How does a small protein grip a surface where greasy side chains sit among charged ones? Covering the first kind is usually favorable, while burying the second without a partner is costly. The target here, aminodeoxychorismate lyase from Gallaecimonas, poses that problem across a patch of strand, helix and loop.

Target sequence: MLSLEPYPSRLQYGDGHFTTVRVSAGLPVNWQAHQYRLDEACARLAMAPIDWQALTPAVMAEAKLQGQGGLKILVARAPGGRGYKPGPGENHIWLSRFAEPAHYPQWRQAGISLAQLPITLGSSPLLAGLKHCNRLEQVLAAQALIELNCDDGILLDESGHVVSAISANVFWFNDGKLHTPSLDKAGVQGTLRSQILAQSSVLVGRWGFDALLAADEVFITNALMGVVPVRRIEPKHFGDFSQTRSLINNLQL

Starting 63-residue minibinder: DDDDDEDKEILSYLKSIVEEYREENDSDDEDDEIESAEKNKEYGYYVVRFKFGGIDKSLYIFR

Predicted structure:
Amino acid sequence: MLSLEPYPSRLQYGDGHFTTVRVSAGLPVNWQAHQYRLDEACARLAMAPIDWQALTPAVMAEAKLQGQGGLKILVARAPGGRGYKPGPGENHIWLSRFAEPAHYPQWRQAGISLAQLPITLGSSPLLAGLKHCNRLEQVLAAQALIELNCDDGILLDESGHVVSAISANVFWFNDGKLHTPSLDKAGVQGTLRSQILAQSSVLVGRWGFDALLAADEVFITNALMGVVPVRRIEPKHFGDFSQTRSLINNLQL
Amino acid sequence: DDDDDEDKEILSYLKSIVEEYREENDSDDEDDEIESAEKNKEYGYYVVRFKFGGIDKSLYIFR
Repeated sequence: MLSLEPYPSRLQYGDGHFTTVRVSAGLPVNWQAHQYRLDEACARLAMAPIDWQALTPAVMAEAKLQGQGGLKILVARAPGGRGYKPGPGENHIWLSRFAEPAHYPQWRQAGISLAQLPITLGSSPLLAGLKHCNRLEQVLAAQALIELNCDDGILLDESGHVVSAISANVFWFNDGKLHTPSLDKAGVQGTLRSQILAQSSVLVGRWGFDALLAADEVFITNALMGVVPVRRIEPKHFGDFSQTRSLINNLQL
Repeated sequence: DDDDDEDKEILSYLKSIVEEYREENDSDDEDDEIESAEKNKEYGYYVVRFKFGGIDKSLYIFR
């Protein structure tokens, strides 16, 4: 039986990028940040620019149909070309509507447990920060997490520096100061991370895992879950989320 | 006219991509059906809407 590829042929090279948009009251949350992310990715990957006058109405209609939940936007370079060399075709844009994961409200309220993952991220300054389709490291990280009995896990880079959770950025408070890892070599620049950086004084740098164990409060973020506090990273337990809750309130997250 | 023929070719192309996706991912699932395929005349894009695994999906091409 002959079988055709299920996606445009260039996704076999990971030749695309995506974003996940939270939909609330029929509207895409933080829409301008998602537009900026997709434009940056198209520019850095040398993909055709997005026609926002055409795509925005489509996104608004999909968000209205969704009402509450999530909307994934996948921008794939058109099939064709020769080997790695792209052809001249138009991008294919896939939209998917889905429900918010049922455990997210409880995660926001009670906090989560994090493990240190045995997978390290490779350095890729050319692609760092982008939510591109080359996600095998995260797939392997998710498989490793199954055996660790934690809600999520922390990924380090090859130098032993904290990068992120599997699909979320990480922040922590220490001595009243908010910290987050630099993502210049690995990781995904989240839209909510960008919002926090724009509206708060945040120390951006490189720290080992022990910085999380020494922190007063730790939280993770992505566009869909919002801000989720961390209650445990063995052997450390975090009993106070007050700085995290104050940040949420002050920034209207 | 020539515009109508081009539209039909583009929509046929999009449908074929969706059908390929369906075949590779167990096309016998009743949730995997094309619901519509059309050109949006106001904004000039082409879209195929379908369901797969209980998820609503759309494939767009902008000209």

All structures and binding effects described here are computed estimates, with no experimental test behind them. Swaps are always in the binder, and each round is compared with the baseline, the best design so far. The first baseline has no reliably modeled position on the target.

## Round 1: Positions 56, 58 and 60

Asp56Trp/Ser58Phe/Tyr60Met, all in the binder's third strand, lowers predicted affinity. The strand becomes greasier, but neither version docks convincingly, so no contact explains the drop.

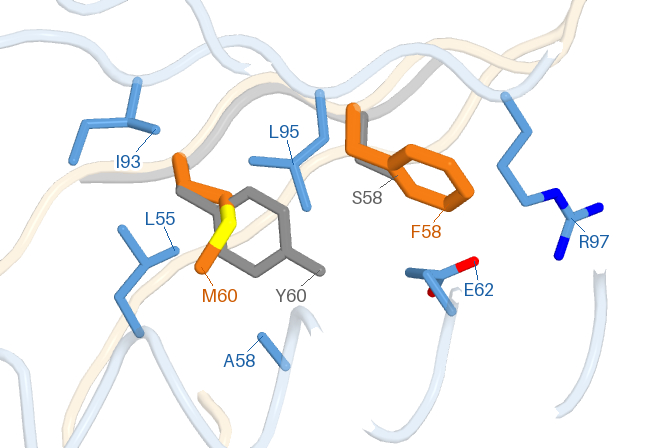
Tyr60Met and Ser58Phe near target Glu62, Ile93 and Leu95, with old side chains gray, new ones orange and target residues blue. In every panel, a dashed line is a polar contact in that particular model; the description keeps to bonds found in a majority of the models.

## Round 2: Position 43

Tyr43His, in a loop, leaves predicted affinity about the same. The smaller ring rests against target Pro57, whereas the tyrosine version could not be placed reliably. The swap is not kept.

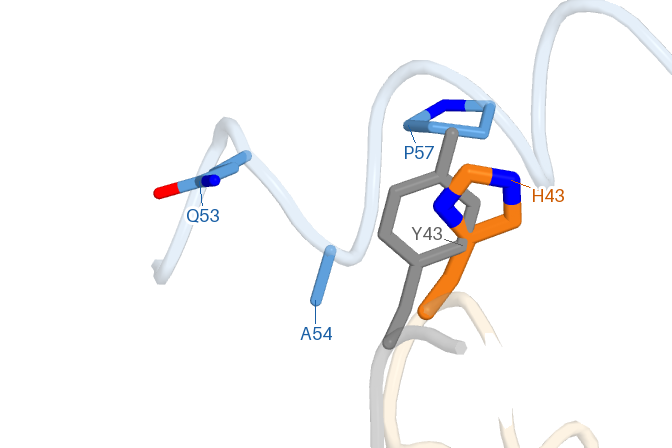
Tyr43His with target Gln53, Ala54 and Pro57.

## Round 3: Position 58

With Ser58Arg alone, predicted affinity is lower. A long, positive side chain replaces a small hydroxyl-bearing one, but docking remains uncertain and the cause is unclear.

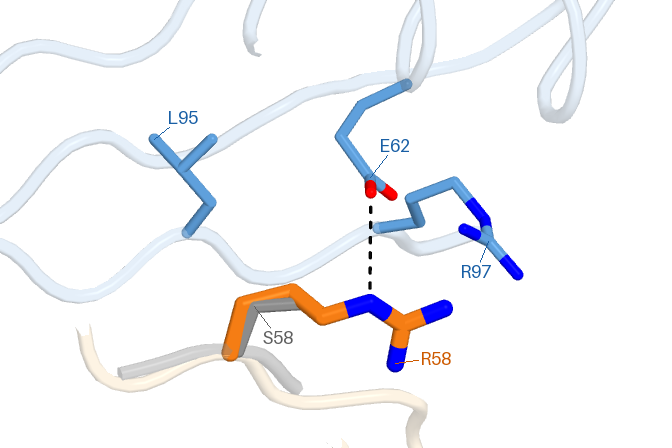
Ser58Arg with target Glu62, Leu95 and Arg97.

## Round 4: Positions 17, 20 and 58

Ile17Leu/Glu20His/Ser58Val, which alters the first helix and third strand, also lowers predicted affinity. There is still no dependable model of the complex, and the three effects cannot be separated.

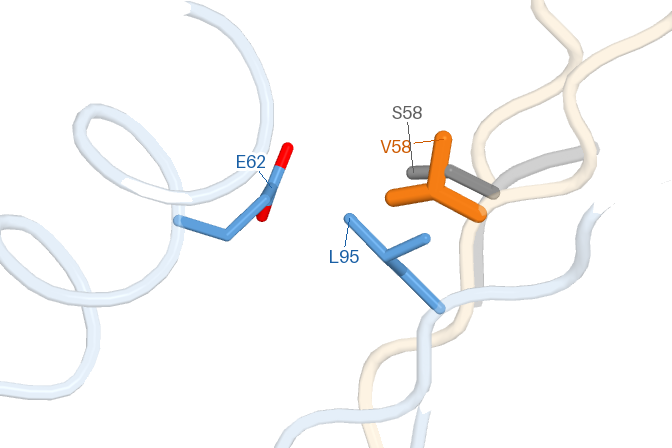
Ser58Val with target Glu62 and Leu95.

## Round 5: Position 60

Tyr60Ile makes little difference to predicted affinity and is set aside. With neither design settling on the target, this says little about what the ring could do in an interface.

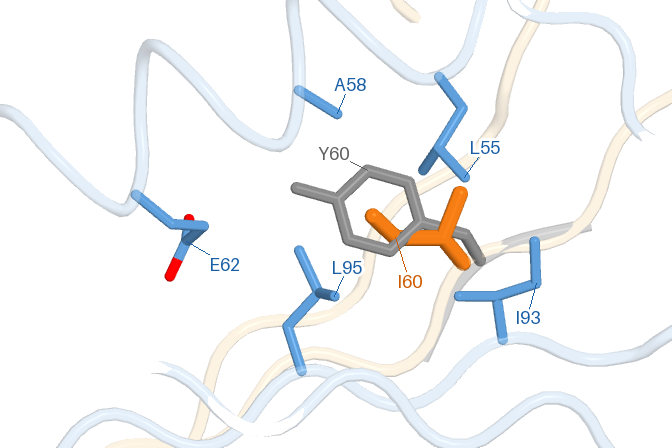
Tyr60Ile with target Ala58, Glu62, Ile93 and Leu95.

## Round 6: Position 61

Ile61Leu, in the third strand, raises predicted affinity and becomes the baseline. The binder now has a credible placement, with Leu61 against Glu90 in a target loop. Leucine branches farther from the backbone than isoleucine, which may let it fit better here.

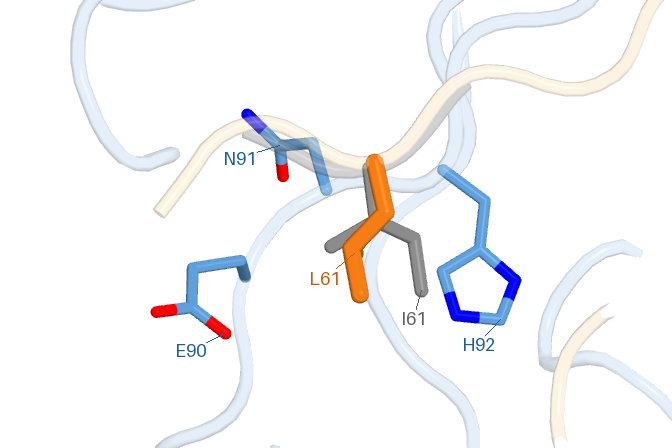
Ile61Leu with target Glu90, Asn91 and His92.

## Round 7: Positions 55, 59 and 62

Predicted affinity is far lower with Ile55Val/Leu59Pro/Phe62Arg, all in the third strand. In the baseline, Ile55 only grazes the target, Leu59 lies against target His92 and Trp94, and Phe62 covers target Ala54, Leu55 and Ile93. The variant loses its reliable placement. Proline disrupts strands and arginine brings charge to a greasy patch, so either could be responsible.

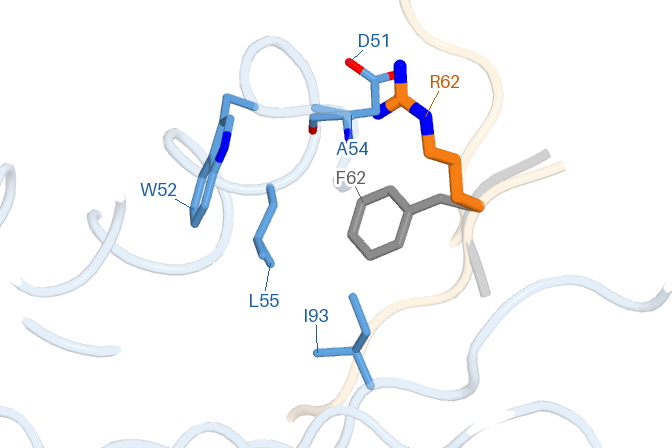
Phe62Arg, with the variant laid onto the earlier design's pose, near target Ala54, Leu55 and Ile93.

## Round 8: Positions 20, 56 and 61

Glu20Asp/Asp56Asn/Leu61Ser sends predicted affinity far lower, and docking again becomes uncertain. Glu20 had only brushed the target, but Asp56 had a salt bridge and a backbone hydrogen bond with target Arg97. Neutral asparagine cannot make that salt bridge, and serine lacks the bulk Leu61 laid against target Glu90. Both are plausible costs.

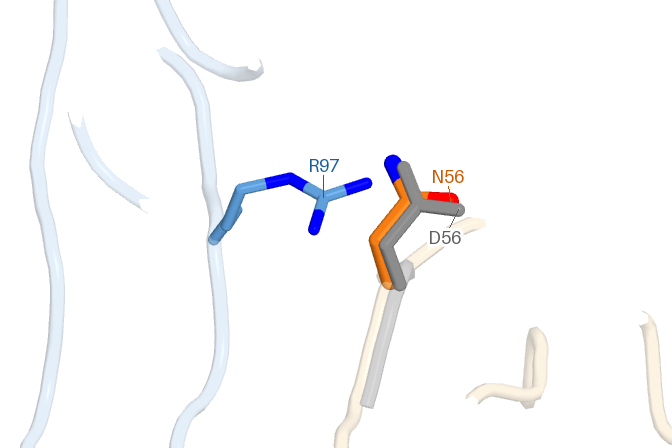
Asp56Asn with target Arg97.

## Round 9: Position 62

Phe62Leu gives far higher predicted affinity and is the new baseline. Leucine keeps the contacts with target Leu55 and Ile93 while giving up Ala54. Lost contact does not explain a gain, but a smaller, more flexible side chain may seat more comfortably than a rigid ring.

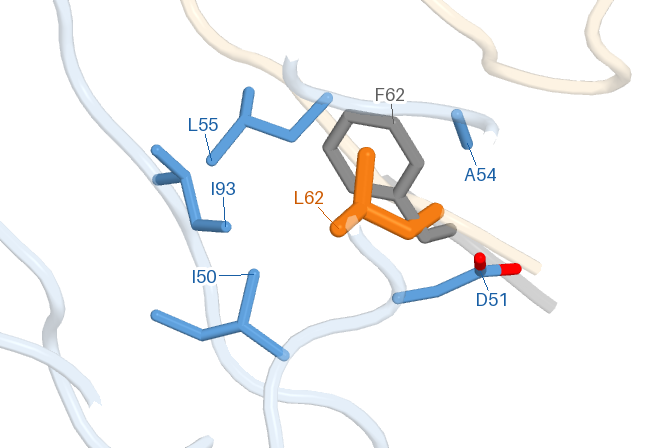
Phe62Leu with target Ala54, Leu55 and Ile93.

## Round 10: Positions 30, 43 and 60

With Glu30Pro/Tyr43His/Tyr60Val, predicted affinity is far lower. Loop position 30 has no lasting target contact, and either ring at 43 touches target Pro57. Val60 keeps the backbone hydrogen bond to target Ile93 and the contact with Leu95, but loses tyrosine's packing against Ala58, Glu62 and Ile93 and its hydrogen bond to Glu62. Binder Ser58 also loses its bond to that glutamate, while binder Tyr45 picks up target Pro57. Position 60 is the likeliest culprit, though it does not change alone.

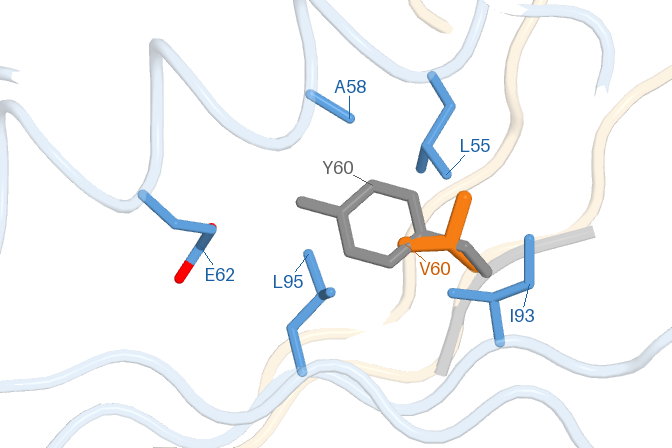
Tyr60Val with target Ala58, Glu62, Ile93 and Leu95.

## Round 11: Positions 17, 43 and 61

Ile17Glu/Tyr43Leu/Leu61Gln leaves predicted affinity far lower. Ile17 had rested on target His92 and Trp94, Tyr43 on Pro57, and Leu61 on Glu90; the variant has no trustworthy placement. Making two nonpolar contact residues polar may be the problem, though the lost ring could matter too.

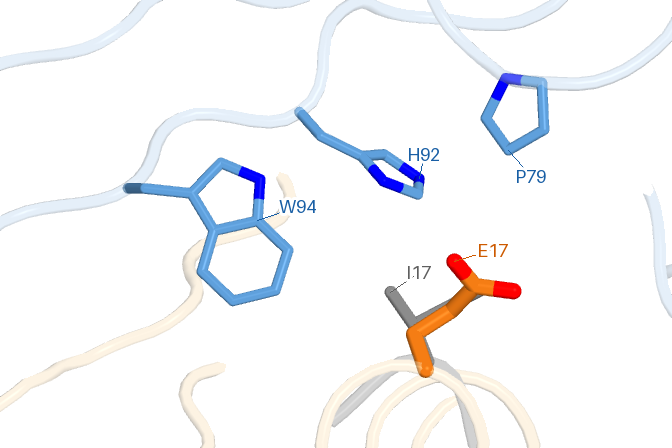
Ile17Glu with target Pro79, His92 and Trp94.

## Round 12: Position 49

Arg49Asn, in the second strand, lowers predicted affinity. Arginine forms a salt bridge with target Glu62, which the short, neutral asparagine hardly reaches. That attraction apparently outweighs any repulsion from nearby target Arg97.

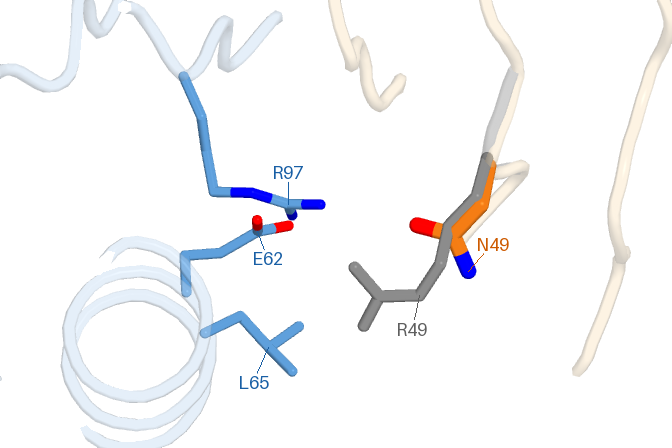
Arg49Asn with target Glu62, Leu65 and Arg97.

## Round 13: Positions 22, 35 and 43

Predicted affinity is higher with Arg22Met/Glu35Leu/Tyr43His, and all three swaps enter the baseline. Position 22 in the first helix and position 35 in the first strand make no lasting target contact before or after, and His43 touches target Pro57 as tyrosine did. The contacts leave this gain unexplained, and no single swap can claim it.

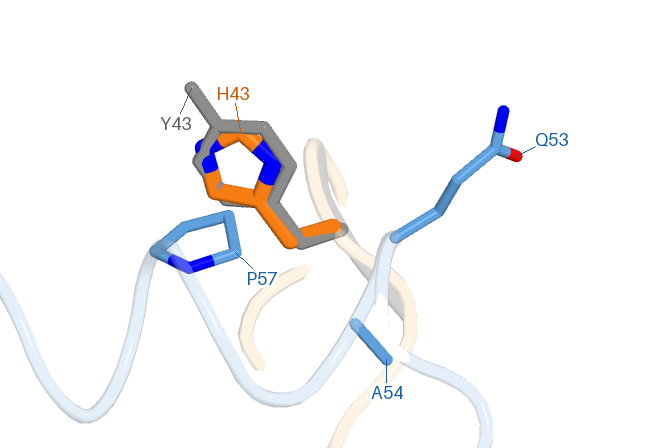
Tyr43His with target Gln53, Ala54 and Pro57.

## Round 14: Position 60

On its own, Tyr60Val lowers predicted affinity. The backbone bond to target Ile93 and packing on Leu95 survive, but contact with Ala58 and Glu62 goes, hydrogen bond included. Binder Leu61 also leaves target Glu90, while binder Tyr45 gains Pro57. Tyrosine's reach and hydroxyl seem to matter once the binder is docked, which could explain why isoleucine cost nothing in round 5.

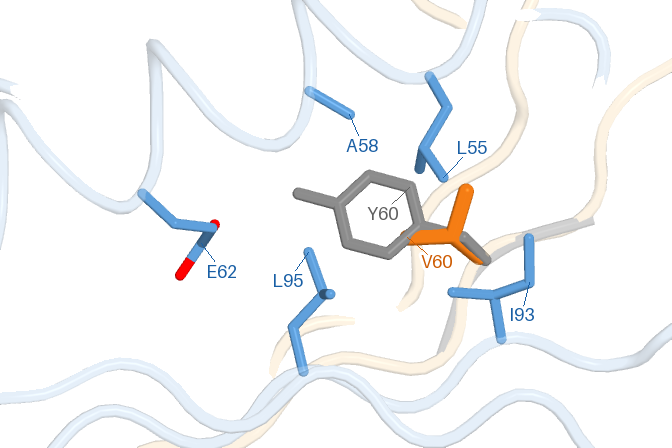
Tyr60Val with target Ala58, Glu62, Ile93 and Leu95.

## Round 15: Positions 15, 16 and 17

Lys15Met/Ser16Glu/Ile17Thr, in the first helix, leaves predicted affinity essentially unchanged, so the baseline stays. Positions 15 and 16 never engage the target consistently. Thr17 loses target His92 but keeps Trp94, suggesting some tolerance for a smaller branched side chain.

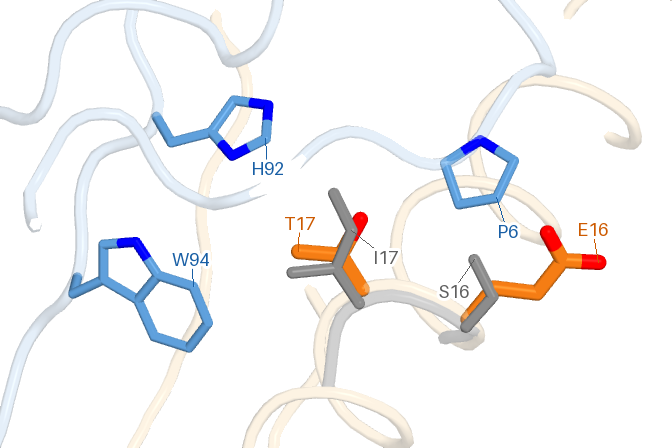
Ile17Thr and Ser16Glu with target Pro6, His92 and Trp94.

## Round 16: Positions 21, 58 and 62

Tyr21Phe/Ser58Ala/Leu62Phe makes predicted affinity far lower. In the first helix, Phe21 loses tyrosine's contact with target Trp94. Ala58 keeps the backbone bond to target Leu95 but has no hydroxyl for Glu62. Phe62 regains target Ala54, yet reverses the favorable swap of round 9. Binder Ile17 and Tyr60 also stop packing on target His92 and Glu62, respectively. The cost may well be shared.

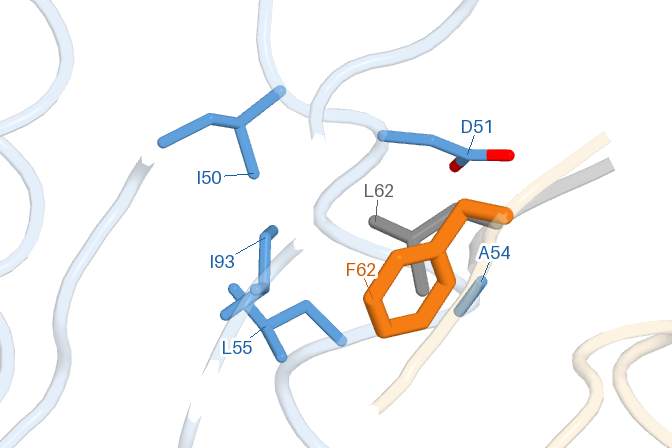
Leu62Phe with target Ala54, Leu55 and Ile93.

## What this target wants

The best design is the round 13 baseline, carrying Arg22Met/Glu35Leu/Tyr43His/Ile61Leu/Phe62Leu. Its modeled interface is confident, and its predicted affinity is far higher than the start's.

Final sequence: DDDDDEDKEILSYLKSIVEEYMEENDSDDEDDEILSAEKNKEHGYYVVRFKFGGIDKSLYLLR

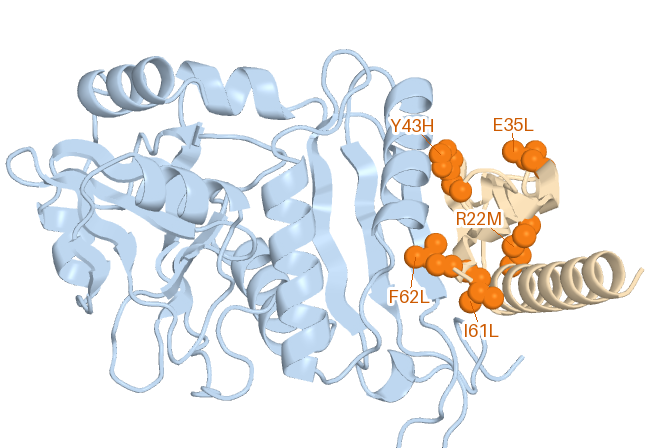
The final complex, with the target pale blue, the binder pale orange and side chains that differ from the start as orange spheres.

The predictions favor a binder strand paired with the target's, with backbone hydrogen bonds from positions 56, 58 and 60 to target Arg97, Leu95 and Ile93. Along it, they prefer leucine to isoleucine at 61 and to phenylalanine at 62, and tyrosine to valine at 60.

Target Glu62 appears to want polar partners: the charge of Arg49 and the hydroxyls of Tyr60 and Ser58. Asp56 supplies a negative charge for target Arg97. Target His92 and Trp94 are covered by the nonpolar and aromatic side chains of binder Tyr13, Ile17, Tyr21, Phe50 and Leu59, though none of these is tested alone.

The models argue against removing the charge at 49, the ring at 60 or the serine at 58. Less certainly, since these swaps come in groups, they disfavor proline in the pairing strand, a neutral residue at 56, charge at 17 or 62, and polar side chains at 61.